A tyrosine on a helix, one turn along from a glycine, marked the binding site on the target, a Roadblock/LAMTOR2 domain-containing protein from a candidate division TA06 bacterium. An 86-residue minibinder faced this site with a four-stranded sheet. All structures and effects on binding described here were computed predictions, presumably reasonable guesses but never measured.

Target sequence: MINYEEKLNKLLDKISGSVLVSIVGTDGMGLAHVKKDDSIDIEKMDADVTSIILNSDKVAKSRDKGNLMEMFFTTGYSTYIIIPINELYFVYLIVEGENQNLGLARYELHKTVVEIEESLK

Starting binder: MSEEKKELKEIAKEIIEKFAKEKNLELISYEVDPQPFNENEEPYSLEYVERERGGIITAYFVFSVVSEITGKKYNIFVFLIVRKKQ

The two are predicted to dock like this:
Amino acid sequence: MINYEEKLNKLLDKISGSVLVSIVGTDGMGLAHVKKDDSIDIEKMDADVTSIILNSDKVAKSRDKGNLMEMFFTTGYSTYIIIPINELYFVYLIVEGENQNLGLARYELHKTVVEIEESLK
Amino acid sequence: MSEEKKELKEIAKEIIEKFAKEKNLELISYEVDPQPFNENEEPYSLEYVERERGGIITAYFVFSVVSEITGKKYNIFVFLIVRKKQ
């Protein structure tokens, strides 16, 4: 059995400024997460990001131009990267700070998805 | 864009085209994200992962280069969308 929290910890260690990564069911229920900021309400975050990805998936499907593969957006201080894993799960990562390496964060998150996707059904 | 950015994108383009040709893939689109790094970091050899969803393959690359224009070291991240040729 894969230890998801161990993999997520290793992922965050590679990404400067990372504050949260979470694997979530499309029903909004968290499977595993690692947060570096104890003030984060993980249940609320998982639910909010679930709403975002479900609505984004609807938009993508409405044009019949393929499935949602990745989305990310940046606020004043944070970048959210959200990646569907399959029909049942997705993962998201939050990176903060002025010197965010978006390319590294995206690469490492996709690499982690490749490593775990077969174990999630 | 700066001459250095053009240099880095051309290096990435050559690698992308070689990858697609060797694997007999049709290139749909790609994105190149050069990120500087310092001398104390270990450089990447070319490595990648790929996923297939709905008949589309996405591939995610990293490799390191040194710019001939500035001498600065970069990690080049590439996000590639391809499909098998018919």

Each variant was compared with the parent sequence, the best design up to that point. Edits always refer to the binder.

The first variant combined Y60Q and F79M. Tyr60, on strand 3, had packed against the target's Tyr107 and His110 and hydrogen-bonded to the latter, while Phe79, on strand 4, had covered target Gly103 and Arg106. The variant scored below the parent sequence. Gln60 kept the packing without the hydrogen bond, and Met79 lay against target Glu70 instead. Either change could have been responsible.

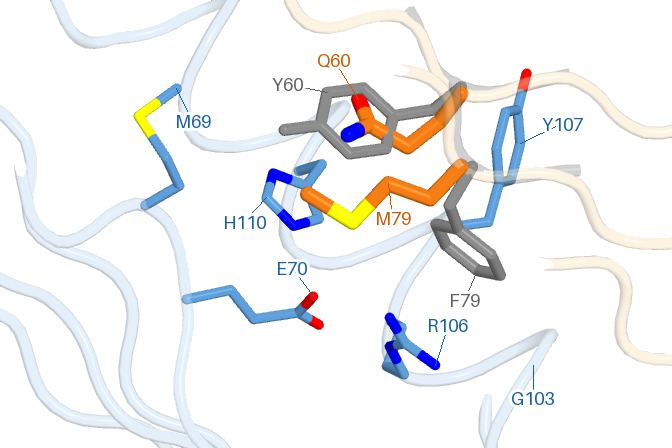
Y60Q and F79M near Glu70, Arg106, Tyr107 and His110, with old side chains gray, new ones orange and target residues blue. Dashes in these pictures mark polar contacts in a single prediction; the text counts only contacts that most of the models share.

F77L and F79R replaced both interface rings of strand 4, where Phe77 had rested on the target's Gly103, Leu104 and Tyr107 and Phe79 on Gly103 and Arg106. A large predicted loss followed. Leu77 fell short of Tyr107, and Arg79, despite a salt bridge to target Glu70, brought positive charge close to Arg106. Lost packing and repulsion probably both contributed.

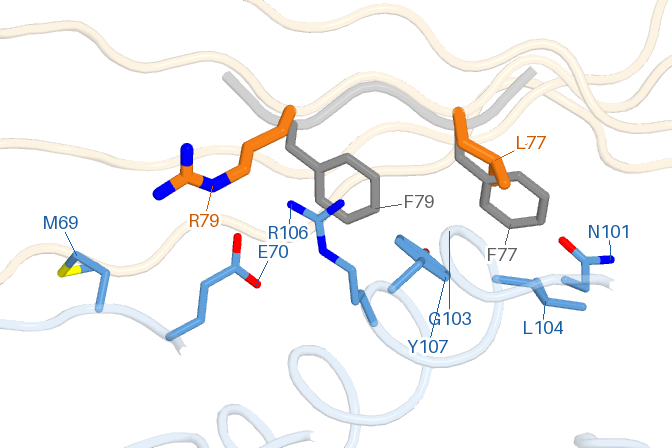
F77L and F79R beside target Glu70, Gly103, Leu104, Arg106 and Tyr107.

D33A and T58I altered a strand 1 aspartate that hydrogen-bonded to the backbone of target Gly103 and a strand 3 threonine that touched target Met69. This variant was inferior by the score. Ile58 still met Met69, but Ala33 had no lasting contact, making the missing hydrogen bond the likelier cause.

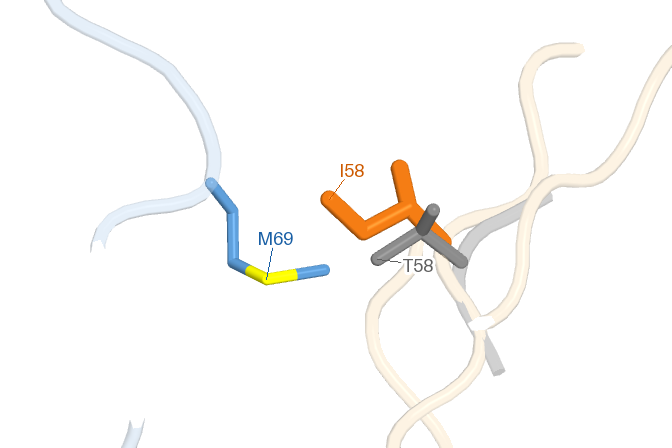
T58I next to target Met69.

Y60N and F77Y shortened the residue that had contacted target Tyr107 and His110 and added a hydroxyl to the ring over Gly103, Leu104 and Tyr107. The pair was predicted to improve binding and entered the parent sequence. Tyr77 kept the old ring's partners, Asn60 lay against His110, binder Val49 also reached His110, and Phe79 shifted to target Glu70. A smaller residue 60 may have let the sheet settle more closely, although neither edit was tested alone.

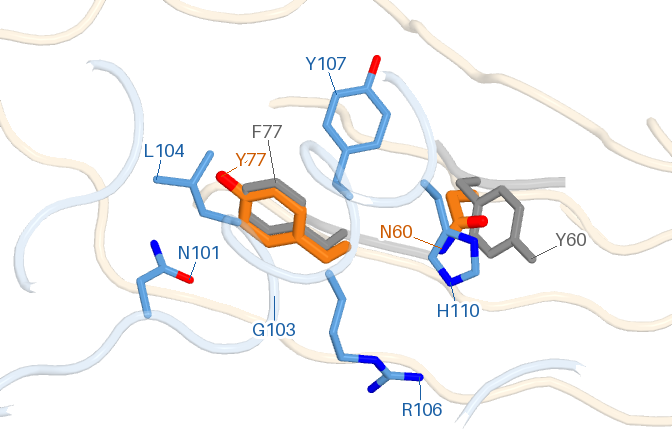
Y60N and F77Y with target Gly103, Leu104, Tyr107 and His110.

Y77L and F79A removed the ring spanning target Gly103, Leu104 and Tyr107 and the one now against Glu70. The result scored far below the parent sequence. Leucine again missed Tyr107, Ala79 only grazed target Arg106, and binder Asp33 lost its backbone hydrogen bond. The recurring gap at Tyr107 suggested that position 77 needed a ring's reach.

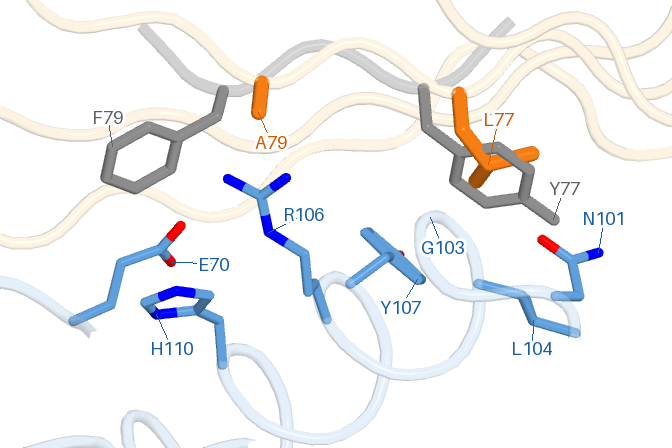
Y77L and F79A near target Glu70, Gly103, Leu104, Arg106 and Tyr107.

D33Y and E47I exchanged two acidic hydrogen-bonding residues, Asp33 at the backbone of target Gly103 and Glu47, on strand 2, at target Tyr107. They were predicted to impair binding severely. Tyr33 packed against the target's Leu102 and Gly103 and hydrogen-bonded to Arg106, while Ile47 leaned on Tyr107. These contacts apparently did not replace the original bonds, and binder Val49 also lost touch with target His110 and Val114.

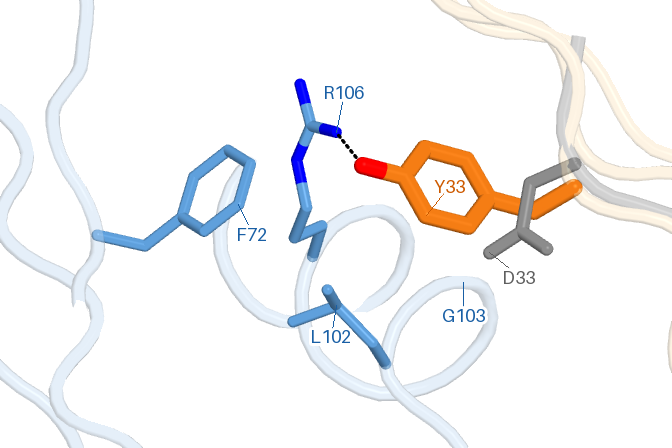
D33Y beside target Leu102, Gly103 and Arg106.

R51K, E52K, I56V and N60Y came together. Arg51, on strand 2, had hydrogen-bonded to the backbone of target Pro84 and Ile85, lain across Val113 and Val114, and formed a salt bridge with Glu117. Glu52 had no steady partner, Ile56 touched target Met69, and Asn60 touched His110. The predicted loss was large. Lys51 retained only the Ile85 bond and the salt bridge, Lys52 remained free, Val56 scarcely reached Met69, and Tyr60 regained its bond to His110. Lysine lacks arginine's broad, flat array of hydrogen-bond donors, which plausibly explained part of the loss.

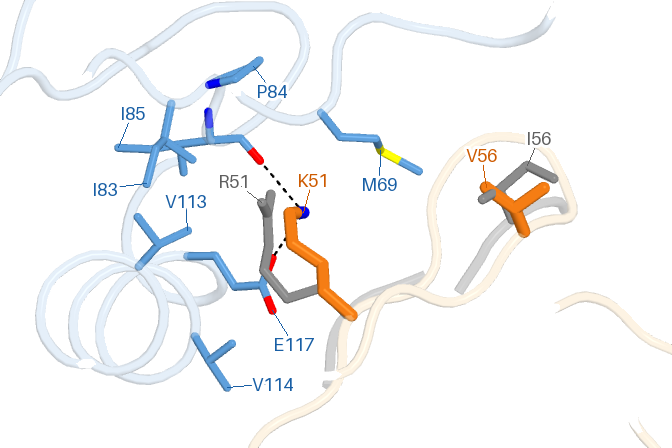
R51K and I56V with target Met69, Pro84, Ile85, Val113, Val114 and Glu117.

F37P and F61L changed a loop residue with no regular target contact and a strand 3 residue that only brushed target Tyr107. The variant was superior by the score, and both edits were kept. The replacements were no more engaged than the originals, so the contacts did not explain the gain.

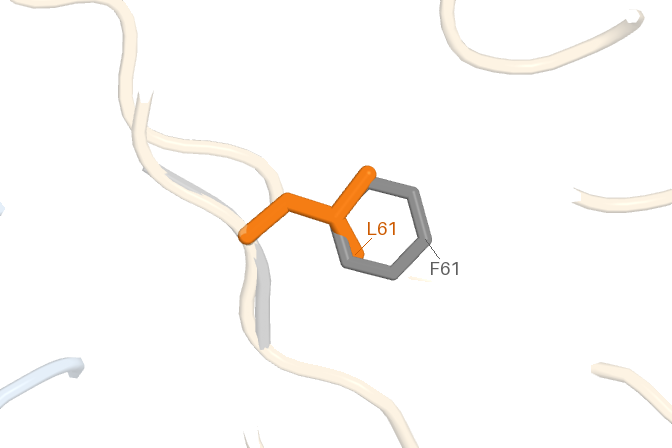
F61L, with no target residue close enough to be drawn.

The next variant carried E47N, E50A, F79A and I81M. Glu47 had hydrogen-bonded to target Tyr107, Glu50 had skimmed Val114, Phe79 had rested on Glu70, and Ile81, on strand 4, had lacked a stable contact. It scored above the parent sequence and replaced it. Asn47, Ala50 and Ala79 made only glancing contacts, whereas Met81 reached target Met69. That hydrophobic contact may have helped, though credit could not be divided. Evidently Glu47 and Phe79 were dispensable here, which pointed to Y77L in the earlier loss involving F79A.

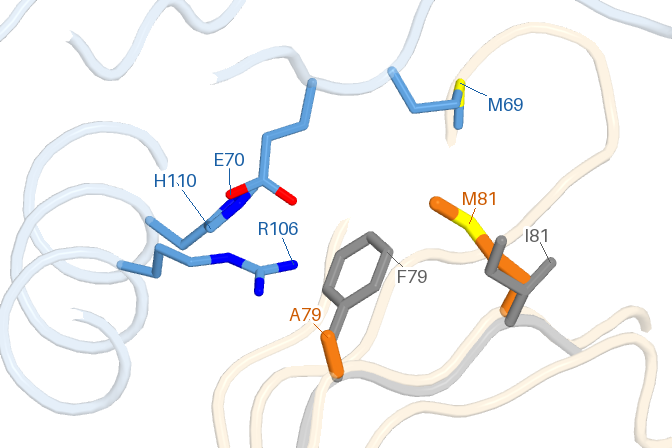
F79A and I81M near target Met69, Glu70 and Arg106.

E31R and R51K changed Glu31, the strand 1 salt-bridge partner of target Arg106, and the arginine spanning target Pro84, Ile85, Val113, Val114 and Glu117. The variant was far inferior by the score. Arg31 placed like charge near Arg106, and Lys51 again let go of Pro84 and Val114. Binder Asp33 paired with Arg106 but left the Gly103 backbone, so the charge reversal probably disturbed its neighbourhood too.

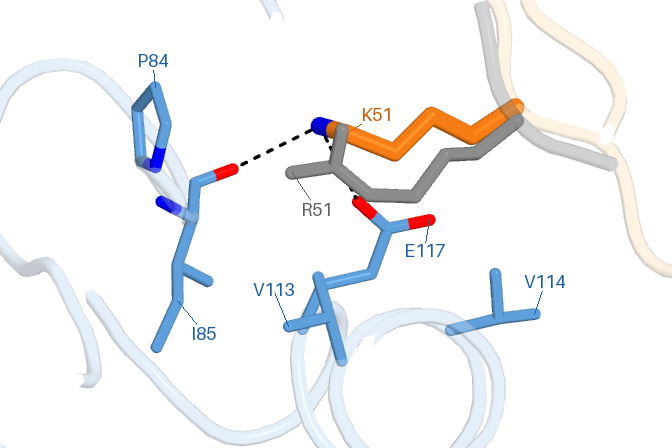
R51K beside target Pro84, Ile85, Val113, Val114 and Glu117.

E31K and L61Y replaced the same salt-bridging glutamate and a leucine at the fringe of target Tyr107. A large predicted loss resulted. Lys31 hardly met target Arg106, and Tyr61 remained as peripheral as the leucine. The broken salt bridge seemed the best explanation.

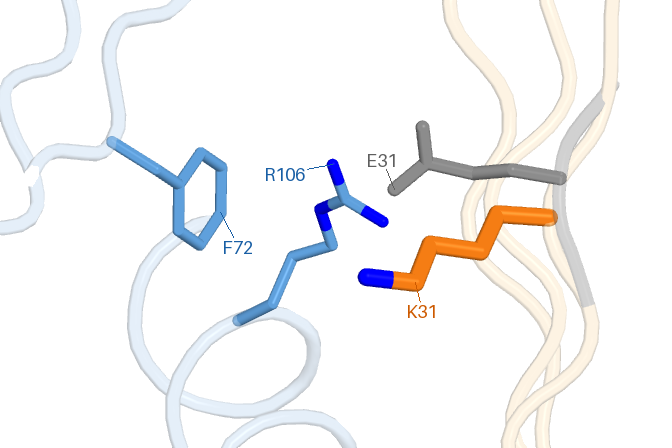
E31K near target Phe72 and Arg106.

R53M and A79W altered Arg53, on strand 2, which had hydrogen-bonded to the backbone of target Leu68 and packed against Met69 and Pro84, and an alanine just within reach of Arg106. This pair scored far below the parent sequence. Met53 kept only Met69, its side chain being unable to donate a hydrogen bond. Trp79 bonded to target Glu70 and lay on Arg106, but binder Met81 lost Met69, perhaps through crowding.

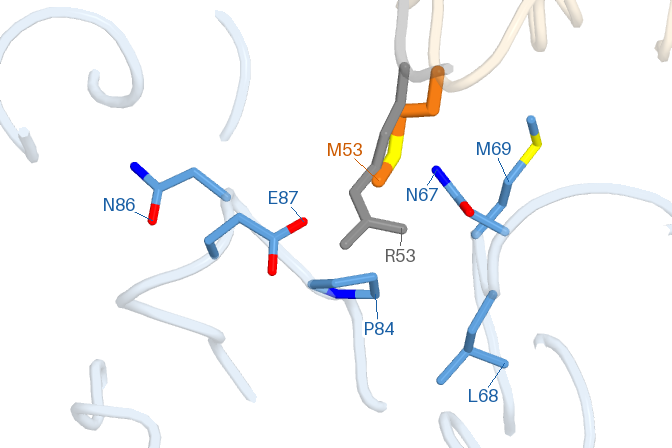
R53M with target Leu68, Met69 and Pro84.

N60Y and M81L replaced the asparagine, by now touching both target Tyr107 and His110, and the methionine against Met69. They were predicted to impair binding. Tyr60 packed against the target's Glu70, Tyr107 and His110 and hydrogen-bonded to Glu70 and His110, but Leu81 held no steady contact. The richer contacts at 60 apparently could not offset the shorter reach at 81.

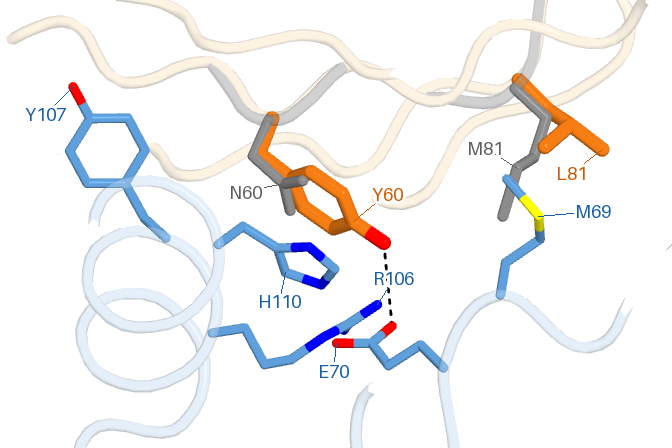
N60Y and M81L near target Met69, Glu70, Tyr107 and His110.

N47M, V49D, V62D and Y77I all lay around target Tyr107. Asn47 had grazed it, Val62 and Tyr77 had packed against it, and Val49 had sat on nearby His110 and Lys111. The predicted loss was large, and the binder could not be placed reliably. Aspartates in place of packed valines would probably be costly to bury, and isoleucine offered no ring.

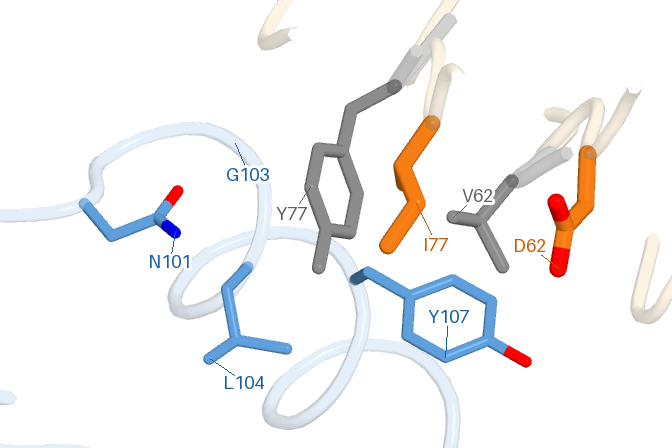
V62D and Y77I beside target Gly103, Leu104 and Tyr107.

D33Y and R53S removed the side chains bonded to the target backbone at Gly103 and Leu68, respectively. The variant was much inferior by the score. Tyr33 again met target Leu102, Gly103 and Arg106, while Ser53 touched only Met69, and binder Met81 lost its contact. The backbone bonds seemed hard to replace.

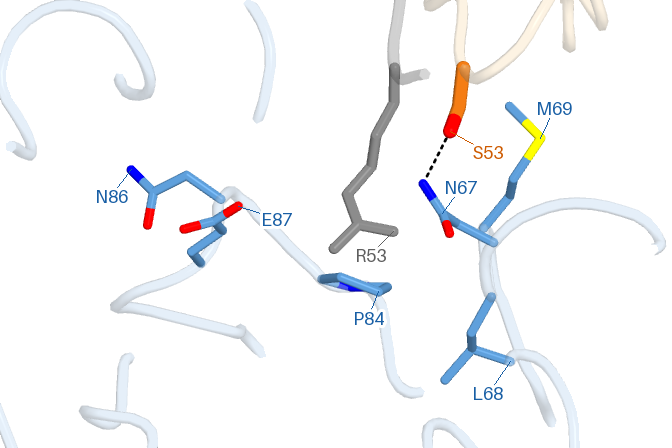
R53S with target Leu68, Met69 and Pro84.

N60W and Y77Q enlarged the residue on target Tyr107 and His110 and removed the ring over Gly103, Leu104 and Tyr107. They were predicted to impair binding greatly. Trp60 kept its partners, but Gln77 missed Tyr107. Binder Asp33 lost its bond, and Ile56 and Met81 left target Met69, as might happen if tryptophan propped the sheet away.

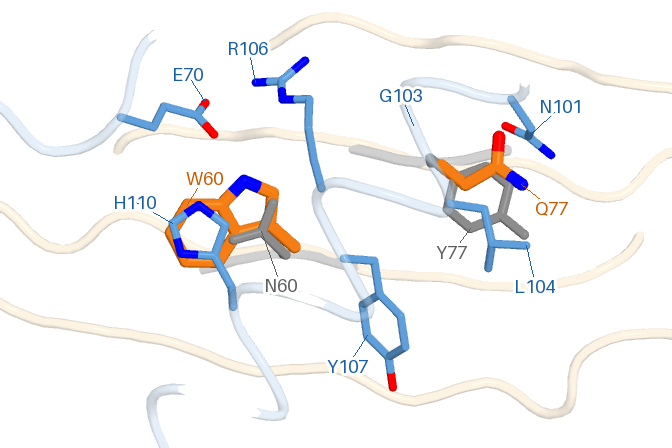
N60W and Y77Q near target Gly103, Leu104, Tyr107 and His110.

V49I, R51D, R53N and Y77L changed the valine on target His110 and Lys111, both backbone-bonding arginines, and the ring beside Tyr107. The variant scored far below the parent sequence and had no dependable binding orientation. Both shortened arginine positions probably lost their reach, and Asp51 would have faced the like charge of target Glu117.

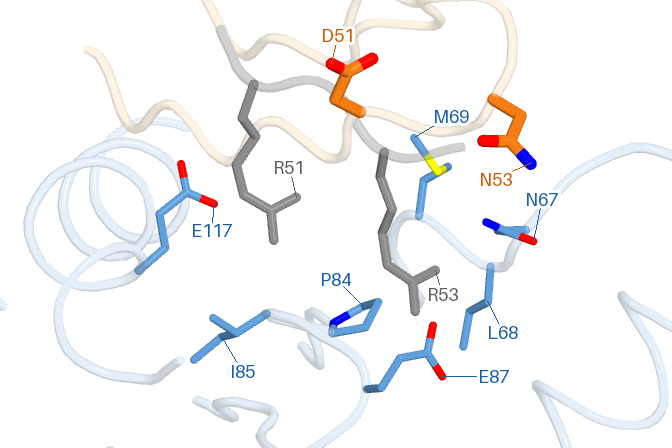
R51D and R53N, laid onto the earlier design's pose, with target Leu68, Pro84, Ile85 and Glu117.

Y77R and M81I replaced the ring on target Gly103, Leu104 and Tyr107 and the methionine on Met69. A large predicted loss accompanied an uncertain placement of the binder. Arginine presumably suited the largely nonpolar patch poorly, and isoleucine at 81 had earlier failed to hold Met69.

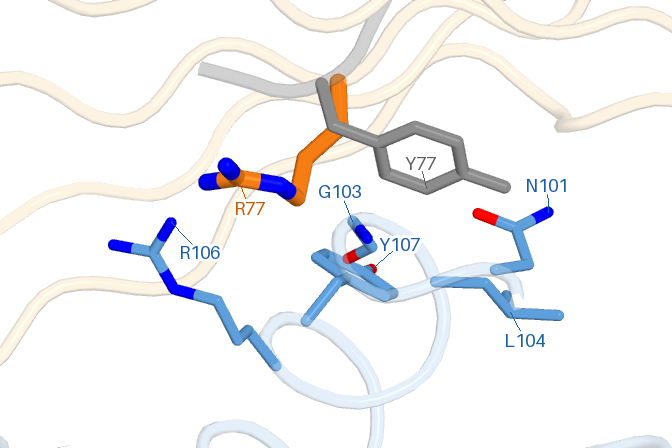
Y77R beside target Gly103, Leu104, Arg106 and Tyr107.

V49M, R51L, R53L and Y77F put nonpolar replacements at the valine on target His110 and Lys111, the arginines bonded to Pro84, Ile85 and Leu68, and the tyrosine beside Tyr107. This variant was far inferior by the score, and its position on the target was unresolved. Phenylalanine had served at 77 in the starting binder, so the leucines, unable to form the arginines' polar bonds, were likelier causes.

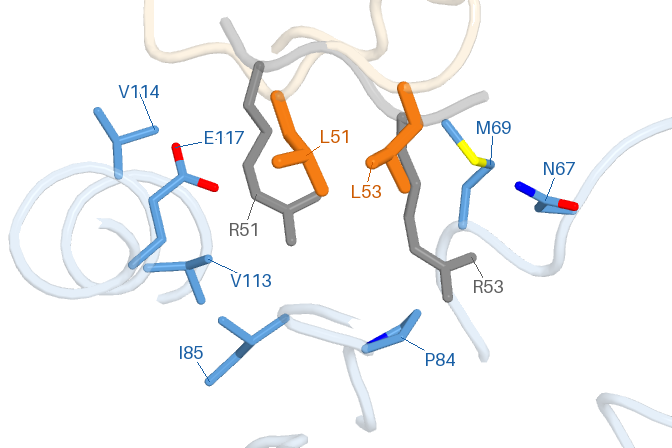
R51L and R53L, laid onto the earlier design's pose, with target Met69, Pro84, Ile85 and Glu117.

The best design overall carried F37P, E47N, E50A, Y60N, F61L, F77Y, F79A and I81M. It scored far above the starting binder and had a confidently predicted interface.

Final binder: MSEEKKELKEIAKEIIEKFAKEKNLELISYEVDPQPPNENEEPYSLNYVARERGGIITANLVFSVVSEITGKKYNIYVALMVRKKQ

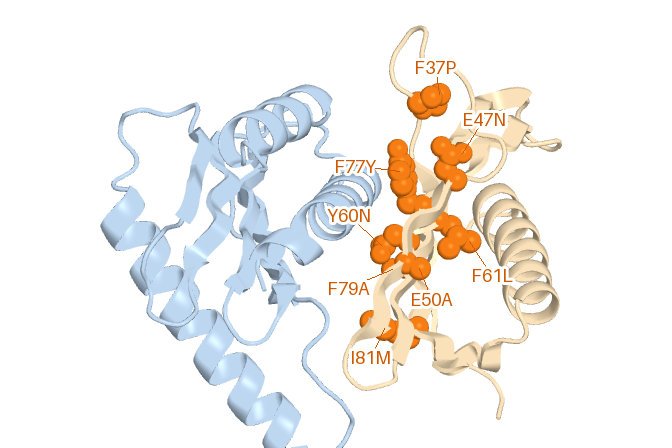
The final complex, with the target pale blue, the binder pale orange and side chains that differ from the start as orange spheres.

The predictions favored a nonpolar centre bordered by specific polar contacts, although edits always came in groups and single-position preferences remained inferences. The centre called for an aromatic residue at binder position 77, tyrosine in the best design, across the target's Gly103, Leu104 and Tyr107. Compact Val49, Asn60 and Val62 fitted along the same helix, and Met81 joined Ile56 and Thr58 around target Met69. At the borders, the predictions favored Glu31 opposite target Arg106, Asp33 at the Gly103 backbone, Arg51 linking the Pro84 and Ile85 backbone to Glu117, and Arg53 at the Leu68 backbone. Positions 47 and 79 needed little contact. The changes to avoid were positive charge near Arg106, charge in the packed centre, loss of the ring at 77, bulk at 60, and replacement of the backbone-bonding side chains, even when the substitute made new contacts.